# Interface substitutions in a nanobody designed against a Pseudomonas nuclear transport factor 2 family protein

## The starting design

The starting design was a 122-residue nanobody (VHH), modelled with its CDR3 reaching into a pocket of the target, a nuclear transport factor 2 family protein from Pseudomonas.

Target sequence: MKKPNPCPKAISRYVKGWTRRDAELLASAFSRKGIYVDSPHPMLDRKSLPAFLRNVSWRNFPDMTFDTLGIYGDGQRFTWEWVMHVTGSGVIAGSENKKIAVPGVDLLEMKGNKIRRAMTYFDRKALWDAVLS

Starting nanobody: QVQLVESGGGVVQAGGSLRLSCAASGSISSDSPMAWYRQAPGNVRRLVAAISSDSSRTNYEDSVRGRFTISRDNAENTVSLQMNSLKPEDTAIYYCNVFELAIKTGTVIESWGQGTQVTVSS

This is the structural model for those sequences.
Amino acid sequence: MKKPNPCPKAISRYVKGWTRRDAELLASAFSRKGIYVDSPHPMLDRKSLPAFLRNVSWRNFPDMTFDTLGIYGDGQRFTWEWVMHVTGSGVIAGSENKKIAVPGVDLLEMKGNKIRRAMTYFDRKALWDAVLS
Amino acid sequence: QVQLVESGGGVVQAGGSLRLSCAASGSISSDSPMAWYRQAPGNVRRLVAAISSDSSRTNYEDSVRGRFTISRDNAENTVSLQMNSLKPEDTAIYYCNVFELAIKTGTVIESWGQGTQVTVSS
């Protein structure tokens, strides 16, 4: 039986960086000019991403973590399918102390063995139904 | 880019009613919640009511529950606030809001209207 092609190390570092809230590990997955996009927020480059995650994102959601449902790809483009878990806070009105689970995906474009662009998409209806329940 | 325009404000006697309306134009996700906030003089802007994209979920601030009703018409891109049994303490500028989340950056991106004044005289 042929073994499946291994997931690139950069994608493993990216997923672990998000799951463990390890900003430096996550940034190390990107190429030097790599970018992260989570619309509608403006894009973040590799240099700005760690400080933004530590000082804004994980300050707002200090228990943010992910279950991986799958990683799929062809060597140049990959999809990370996930469920994000957070505890709600005052940042999202009405969500205080709610346990929120939101399915989503990241689209990952490679340049060599590093991520050139990562783009996040999520089930917005699932989010807001949980928040407003 | 979303633009929000509120209407329906005015001066009304205590016990009266007003209906606020907010028209949204531009690129708005059909799954974004919409809300009304109000700001009384000298106070911070506070949530009054919110409604989910399919209207199946609503949330009301306690002081307006039972008196105010939020509703939404996605075909017209509008959100409305029916305000009954108005009290002088309901006097405020009322703002329409649509908010979106950049989920992993953990930031809320909000669009606001210019506001409409509601004045309730005793």
């Amino acid at each position: 039986m042929k073994k499946p092609n291994p997931c690139p190390k950069a994608i493993s570092r990216y997923v672990k960086g998000w799951t463990r809230r390890d900003a430096e590990l996550l940034a190390s997955a990107f190429s030097r000019k790599g970018i992260y996009v989570d619309s509608p927020h403006p894009m973040l480059d590799r240099k700005s991403l760690p400080a933004f995650l530590r000082n804004v994102s994980w300050r707002n959601f200090p228990d943010m973590t992910f279950d991986t449902l799958g990683i799929y790809g062809d060597g140049q483009r990959f999809t990370w399918e996930w469920v994000m878990h957070v505890t709600g806070s005052g940042v999202i009105a009405g969500s205080e102390n709610k346990k929120i689970a939101v399915p989503g995906v990241d689209l990952l474009e490679m340049k060599g063995n590093k991520i050139r662009r990562a783009m996040t998409y999520f089930d917005r209806k699932a989010l807001w139904d949980a928040v407003l329940s | 880019q979303v633009q929000l325009v509120e209407s329906g404000g005015g001066v009304v006697q205590a016990g009266g009613s007003l209906r606020l309306s907010c028209a949204a134009s531009g690129s708005i996700s059909s799954d974004s919640p919409m809300a009304w906030y109000r700001q009384a003089p000298g106070n911070v802007r506070r949530l009054v009511a919110a409604i989910s994209s399919d209207s199946s979920r609503t949330n009301y601030e306690d002081s307006v529950r039972g008196r105010f009703t939020i509703s939404r018409d996605n075909a017209e891109n509008t959100v409305s606030l029916q305000m009954n049994s108005l009290k002088p303490e309901d006097t405020a500028i009322y703002y329409c809001n649509v908010f979106e989340l950049a989920i992993k950056t953990g930031t809320v991106i909000e669009s606001w209207g210019q506001g409409t004044q509601v004045t309730v005289s005793s």

Residues are numbered sequentially along each chain, without an antibody scheme. All structures were predicted, and each binding outcome was computed from the modelled interface rather than measured.

Nanobody K104 lay among target W18, Y36, F66 and W82, forming a salt bridge with target D106 and a hydrogen bond with target T120. The backbones of nanobody I103, K104 and T105 hydrogen-bonded to target D38. Outside the pocket, CDR1, CDR2 and the beginning of CDR3 met the target's C-terminal helix, from R124 to L132.

Each variant was made from, and compared with, the best design up to that point, termed the parent sequence. All substitutions were in the nanobody.

## CDR2 and the CDR3 loop

R57I left predicted affinity essentially unchanged. The arginine had rested against target L132, while isoleucine touched both D129 and L132, and nanobody N59 gained a hydrogen bond to the L132 backbone. These additions at the edge of the interface brought no clear benefit, and the starting design remained the parent sequence.

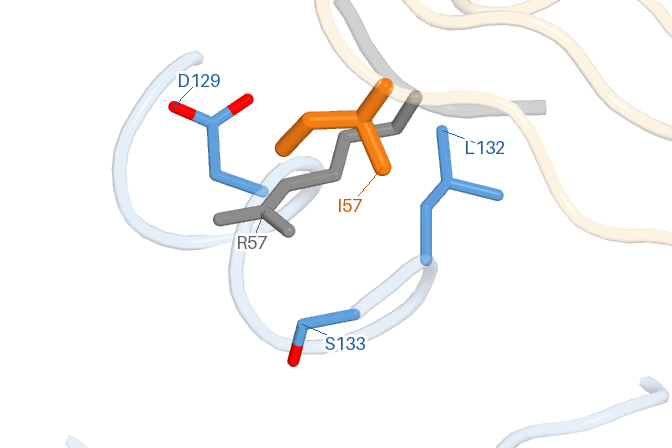
R57I is shown beside target D129, L132 and S133, with the old side chain in gray, the new one in orange and target residues in blue. Each close-up shows one of several predicted models, with close polar atoms joined by dashes; the text counts only contacts that most of the models share.

A102H was predicted to weaken binding. Alanine had fitted against target D38 and H41, whereas histidine lay against target P40. Nanobody I103 also lost its backbone hydrogen bond to D38, and T105 its contact with target Y36, suggesting that the larger ring displaced the neighbouring loop. Alanine was retained.

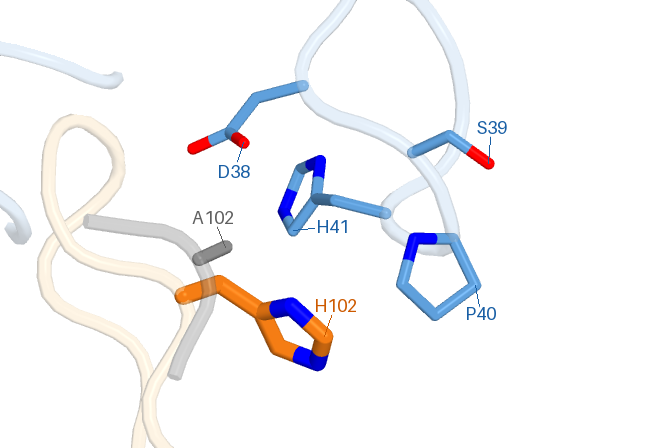
A102H is shown with target D38, S39, P40 and H41.

P33W+I103Y was a much poorer predicted binder and was discarded. In the parent sequence, P33 lay on target W128 and I103 against target M84, F122 and L127. The variant could not be placed reliably, so its contacts are unknown. Either large aromatic side chain might have crowded its site.

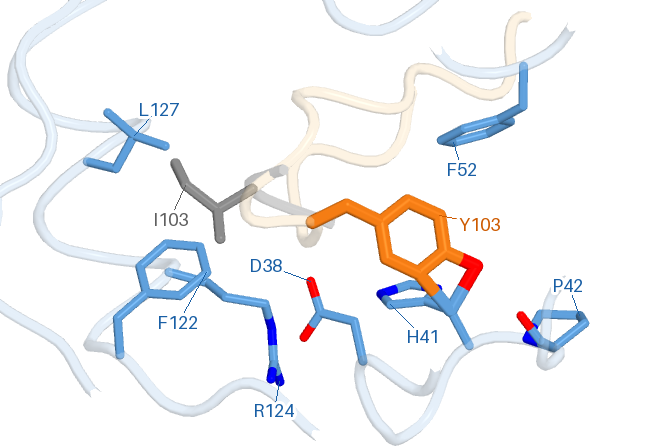
I103Y is shown with target residues including D38, H41, F122 and L127.

With D54S+T105D, predicted affinity was far lower, and the pair was rejected. No dependable binding orientation emerged. D54 had formed a salt bridge with target K125, while T105 had hydrogen-bonded to target D38 amid Y36, H41 and F52. The variant thus removed a favourable charge pair and introduced a carboxylate where it would face D38; either could have contributed.

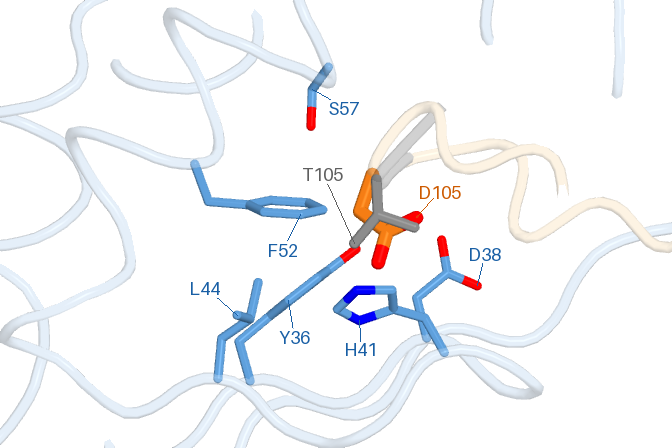
T105D is shown among target residues including Y36, D38, H41 and F52.

## Along the target's C-terminal helix

L101I was predicted to strengthen binding and entered the parent sequence. Isoleucine kept the leucine's contacts with target I92, L127 and W128 and also reached target F122. The two side chains are equal in size, so branching nearer the backbone probably matched this hydrophobic patch more closely.

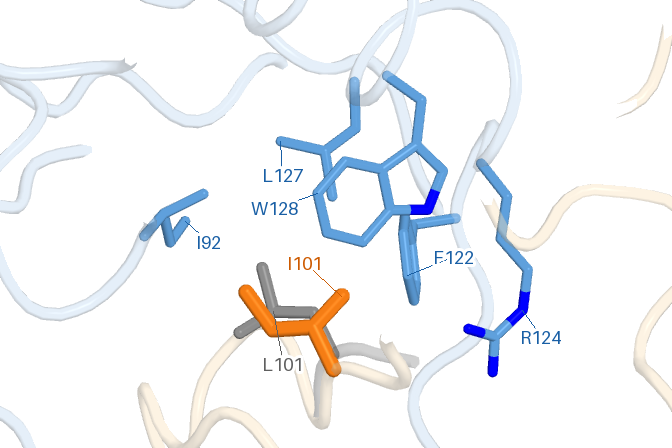
L101I is shown with target I92, F122, R124, L127 and W128.

R57I, repeated in the L101I background, made no appreciable difference to predicted affinity and was not kept. Here the arginine lay against target D129 and L132 and formed a salt bridge with D129. Isoleucine touched both without the charge pair, suggesting that this salt bridge offered little net advantage over a nonpolar contact.

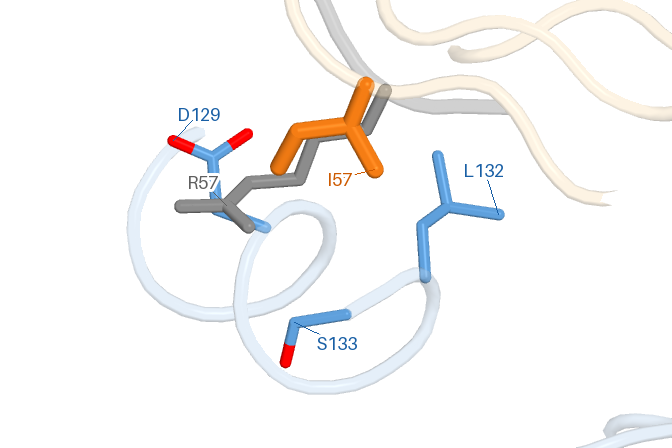
R57I is shown next to target D129, L132 and S133.

F99N+E100D gave a better predicted binder, and both substitutions were carried forward. E100 had only grazed target P40 and R124 in the parent sequence; the shorter aspartate settled against P40 and formed a salt bridge with R124. Asparagine at position 99 gave up most of the phenylalanine's contact with target W128. A better-placed carboxylate is a plausible explanation, although neither substitution was examined alone.

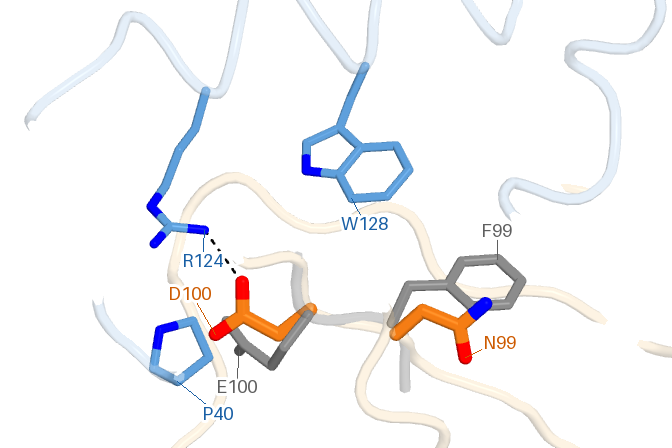
F99N+E100D is shown with target P40, R124 and W128.

Predicted affinity was lower with D100T. Threonine still touched target P40, but offered target R124 a hydrogen bond in place of the salt bridge. The bridge between nanobody D54 and target K125 also disappeared. The result was consistent with a preference for negative charge opposite R124, and aspartate stayed.

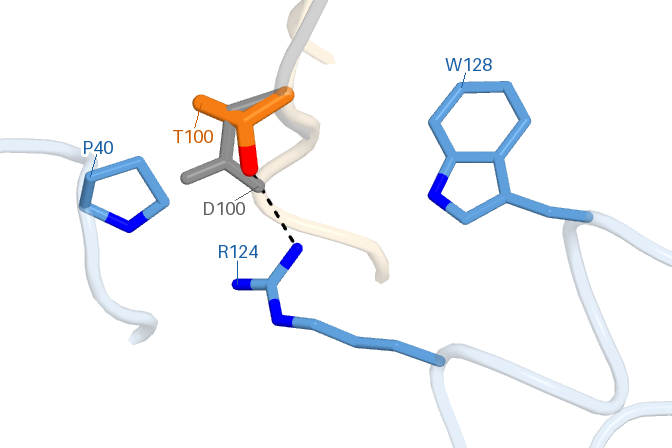
D100T is shown with target P40, R124 and W128.

## The pocket and its flanks

S52R+T107P was predicted to weaken binding greatly and was set aside. S52 had brushed target D129 and L132, and arginine merely brushed target K125. T107 had lain against target H41 and F52, whereas proline met target V91, and nanobody V108 took up contact with H41. Nanobody I101 lost target F122 and L127, and D54 lost its salt bridge. Proline's constrained backbone may have reshaped CDR3, but placing arginine near a target lysine could also have been costly.

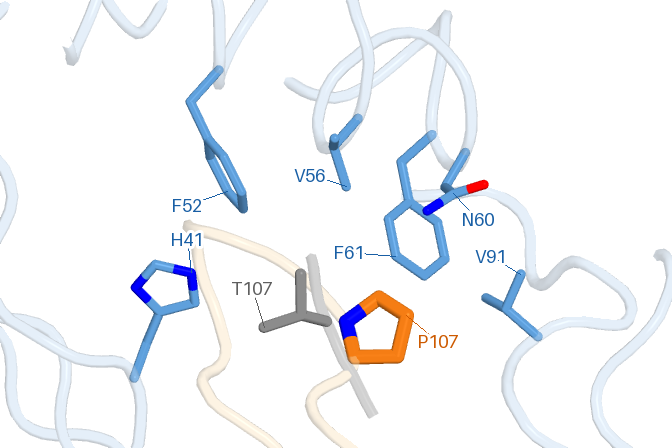
T107P is shown with target residues including H41, F52 and V91.

S29D+K104F lowered predicted affinity sharply and was not adopted. Position 29 made only marginal contact with target R124 as either residue. Phenylalanine stayed in the pocket and added contacts, including target M64 and M84, but could not reproduce the lysine's salt bridge to target D106 or hydrogen bond to target T120. Nanobody I103 gained target F61, while T107 lost target F52. Extra hydrophobic packing apparently did not compensate for leaving D106 without its partner, although S29D may have shared in the loss.

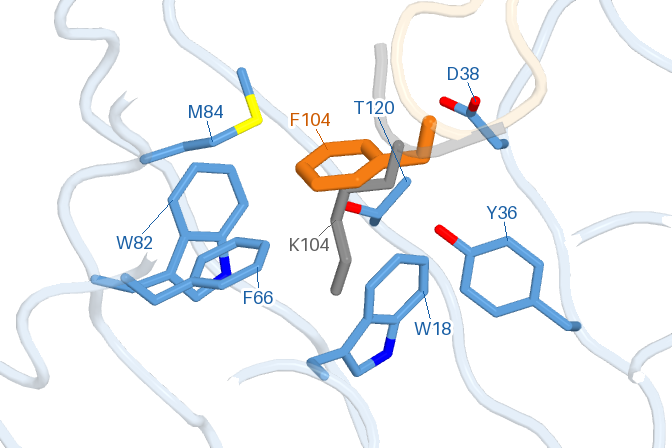
K104F is shown among target residues including W18, F66, W82, M84 and T120.

When R57I was introduced into the parent sequence carrying F99N+E100D+L101I, predicted affinity was higher, and the substitution was kept. As before, isoleucine preserved contact with target D129 and L132 while giving up the salt bridge to D129. The contacts did not explain why the same exchange helped in this background.

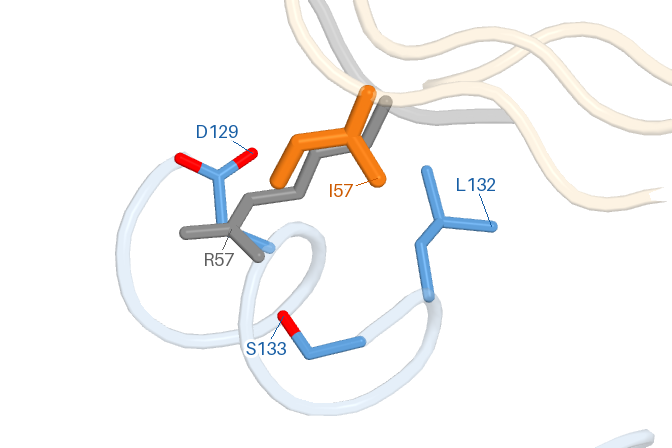
R57I is shown alongside target D129, L132 and S133.

The I103V variant was about as good a predicted binder as the parent sequence, which therefore kept isoleucine. Valine, one carbon smaller, no longer reached target L127 but maintained the backbone hydrogen bond to target D38 and the packing against target M84 and F122. Contact with L127 from this position seemed dispensable.

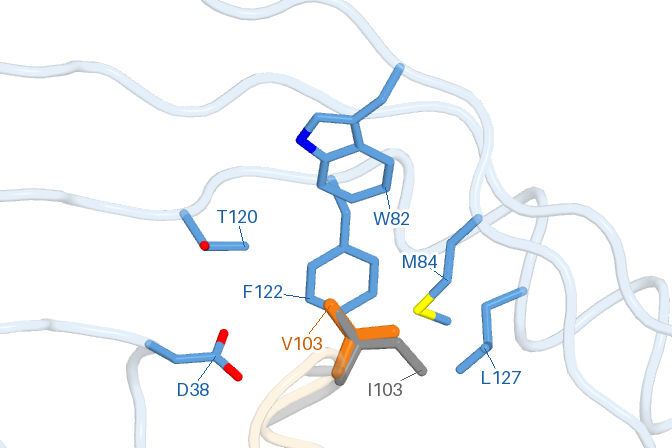
I103V is shown with target residues including D38, M84, F122 and L127.

N99I+K104M produced a far poorer predicted binder and was dropped. The nanobody adopted a different orientation, in which I99 met target I92 and W128, where asparagine had only skimmed W128. Methionine lay against target P42, with none of the lysine's pocket interactions. As with the variant containing K104F, loss of the charged anchor was a likely cause, though a second substitution again prevented firm attribution.

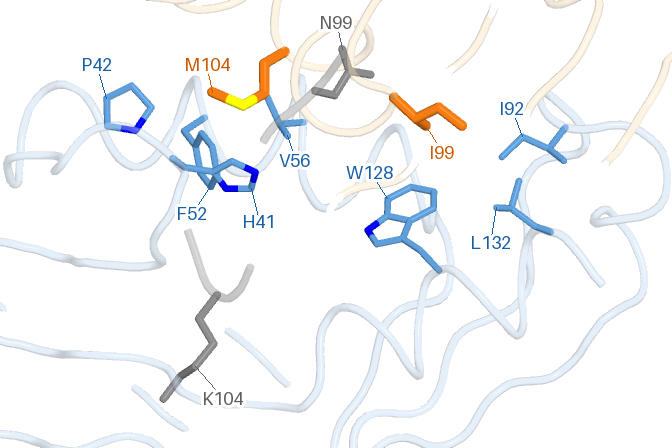
N99I+K104M is shown with the old binder overlaid on the new pose, near target residues including P42, I92 and W128.

## Polar contacts of CDR2 and CDR3

S29P+S52N raised predicted affinity, and this variant became the parent sequence. Asparagine formed a hydrogen bond to target D129, which the shorter serine had scarcely reached. S29 had made glancing contact with target R124, and proline had no consistent target partner. The new hydrogen bond was the most visible explanation, but proline may also have helped by stiffening CDR1.

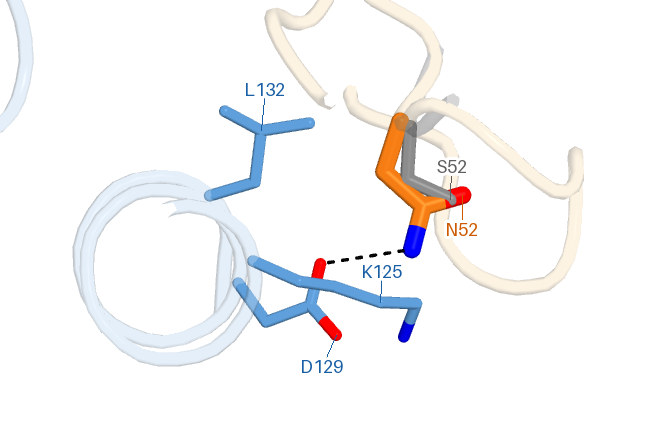
S52N is shown with target K125, D129 and L132.

The reversion I57R was predicted to weaken binding, so isoleucine remained. Arginine touched target D129 and hydrogen-bonded to its backbone, but lacked the isoleucine's contact with target L132. Nanobody V108 also lost target I92. Nonpolar packing on L132 appeared preferable in this background, although the two residues had been interchangeable in the earliest ones.

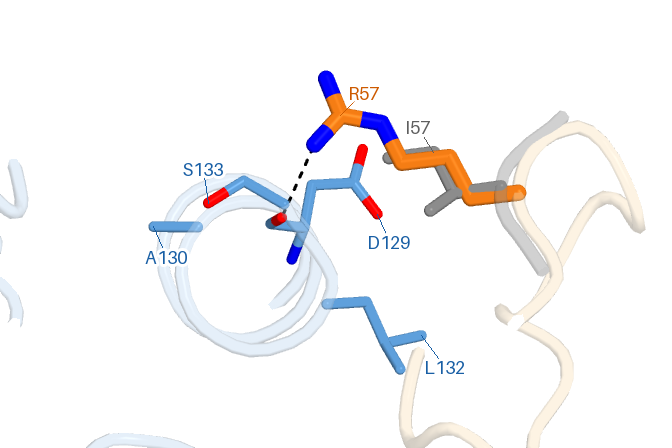
I57R is shown with target D129, A130, L132 and S133.

For A102D, predicted affinity was much lower, and the substitution was rejected. Aspartate lay against target D38 and H41 as alanine had, but brought its negative charge close to that of D38. Nanobody I103 gained target F61 but lost its backbone hydrogen bond to D38, while I101 and D54 lost packing against target F122 and K125, respectively. Histidine at position 102 had disrupted the same hydrogen bond, suggesting a cramped site where charge repulsion added a further penalty.

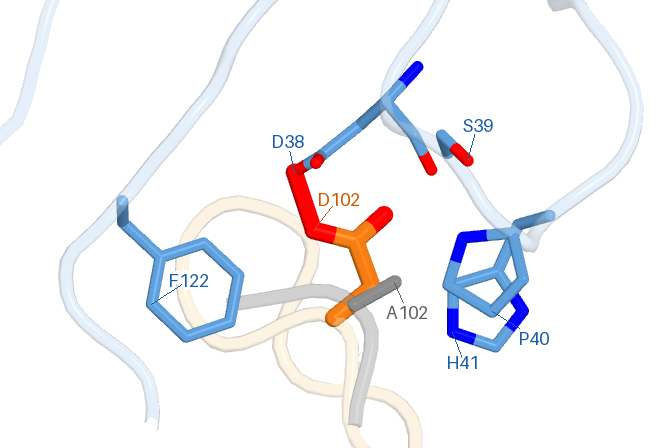
A102D is shown with target D38, S39, P40, H41 and F122.

D54A yielded a poorer predicted binder and was not carried forward. Aspartate had both packed against target K125 and formed a salt bridge with it, whereas alanine hardly touched it. This single substitution supported a useful role for the charge pair.

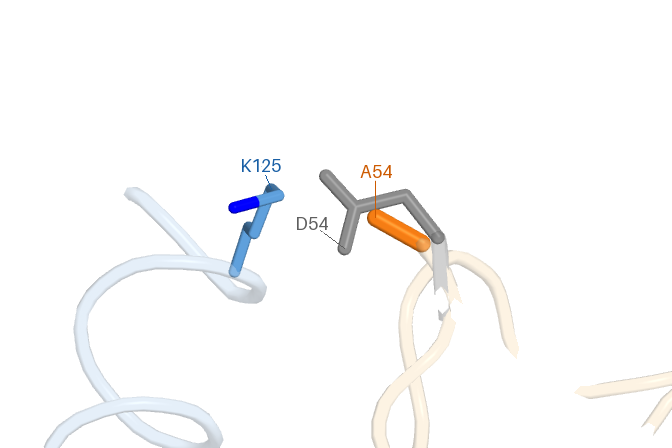
D54A is shown opposite target K125.

N52G+D100N caused a large fall in predicted affinity, leaving the parent sequence unchanged. Glycine lost the hydrogen bond to target D129 and only skirted target L132. Asparagine at position 100 stayed against target P40 but, like threonine, replaced the salt bridge to target R124 with a hydrogen bond. Packing of nanobody D54 on target K125 and of V108 on target I92 was also lost. Weakening the polar links at both ends of the helix may explain why the penalty exceeded that of D100T.

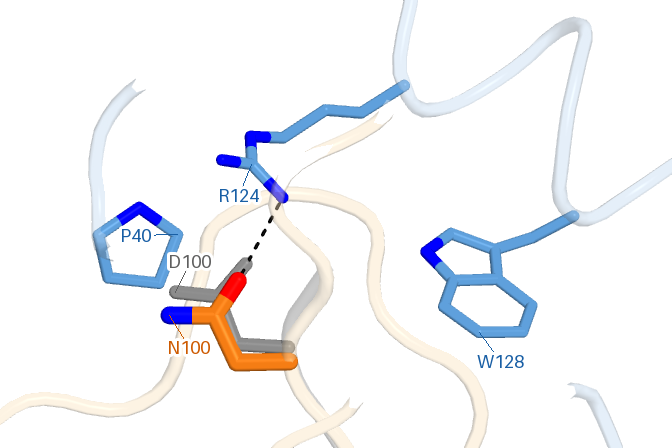
D100N is shown with target P40, R124 and W128.

## The complete interface

The best design overall carried S29P+S52N+R57I+F99N+E100D+L101I. Its predicted affinity was far higher than that of the starting design, and its interface was modelled with confidence.

Final nanobody: QVQLVESGGGVVQAGGSLRLSCAASGSIPSDSPMAWYRQAPGNVRRLVAAINSDSSITNYEDSVRGRFTISRDNAENTVSLQMNSLKPEDTAIYYCNVNDIAIKTGTVIESWGQGTQVTVSS

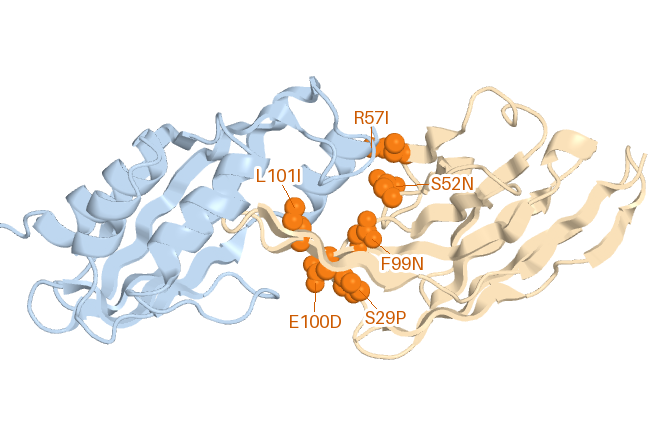
The whole final complex is shown with the target in pale blue, the nanobody in pale orange and side chains that differ from the start as orange spheres.

In the pocket, the predictions favoured the original CDR3 residues 102–107. Nanobody K104 supplied a long aliphatic chain for the aromatic lining and a positive charge for target D106. Around it, the preferred arrangement had a small alanine at 102, isoleucine or valine at 103, and threonines at 105 and 107, with the loop backbone hydrogen-bonded to target D38. Evidence for positions 104, 105 and 107 came only from paired substitutions.

Along the helix, the predictions favoured aspartates at nanobody positions 54 and 100, opposite target K125 and R124, and isoleucine at 101 against the hydrophobic patch. Isoleucine at 57 helped only in the later backgrounds. Asparagine at 52 provided a hydrogen bond to target D129, although its benefit, like those of nanobody P29 and N99, was never isolated.

The predictions disfavoured bulk or negative charge at nanobody position 102 and neutral replacements for D54 or D100. Paired substitutions also counselled against an uncharged residue at 104, aspartate at 105, proline at 107, arginine or glycine at 52, and large aromatics at 33 or 103. Overall, they favoured a binder that preserved the pocket loop and matched the charges and shape of the adjoining helix.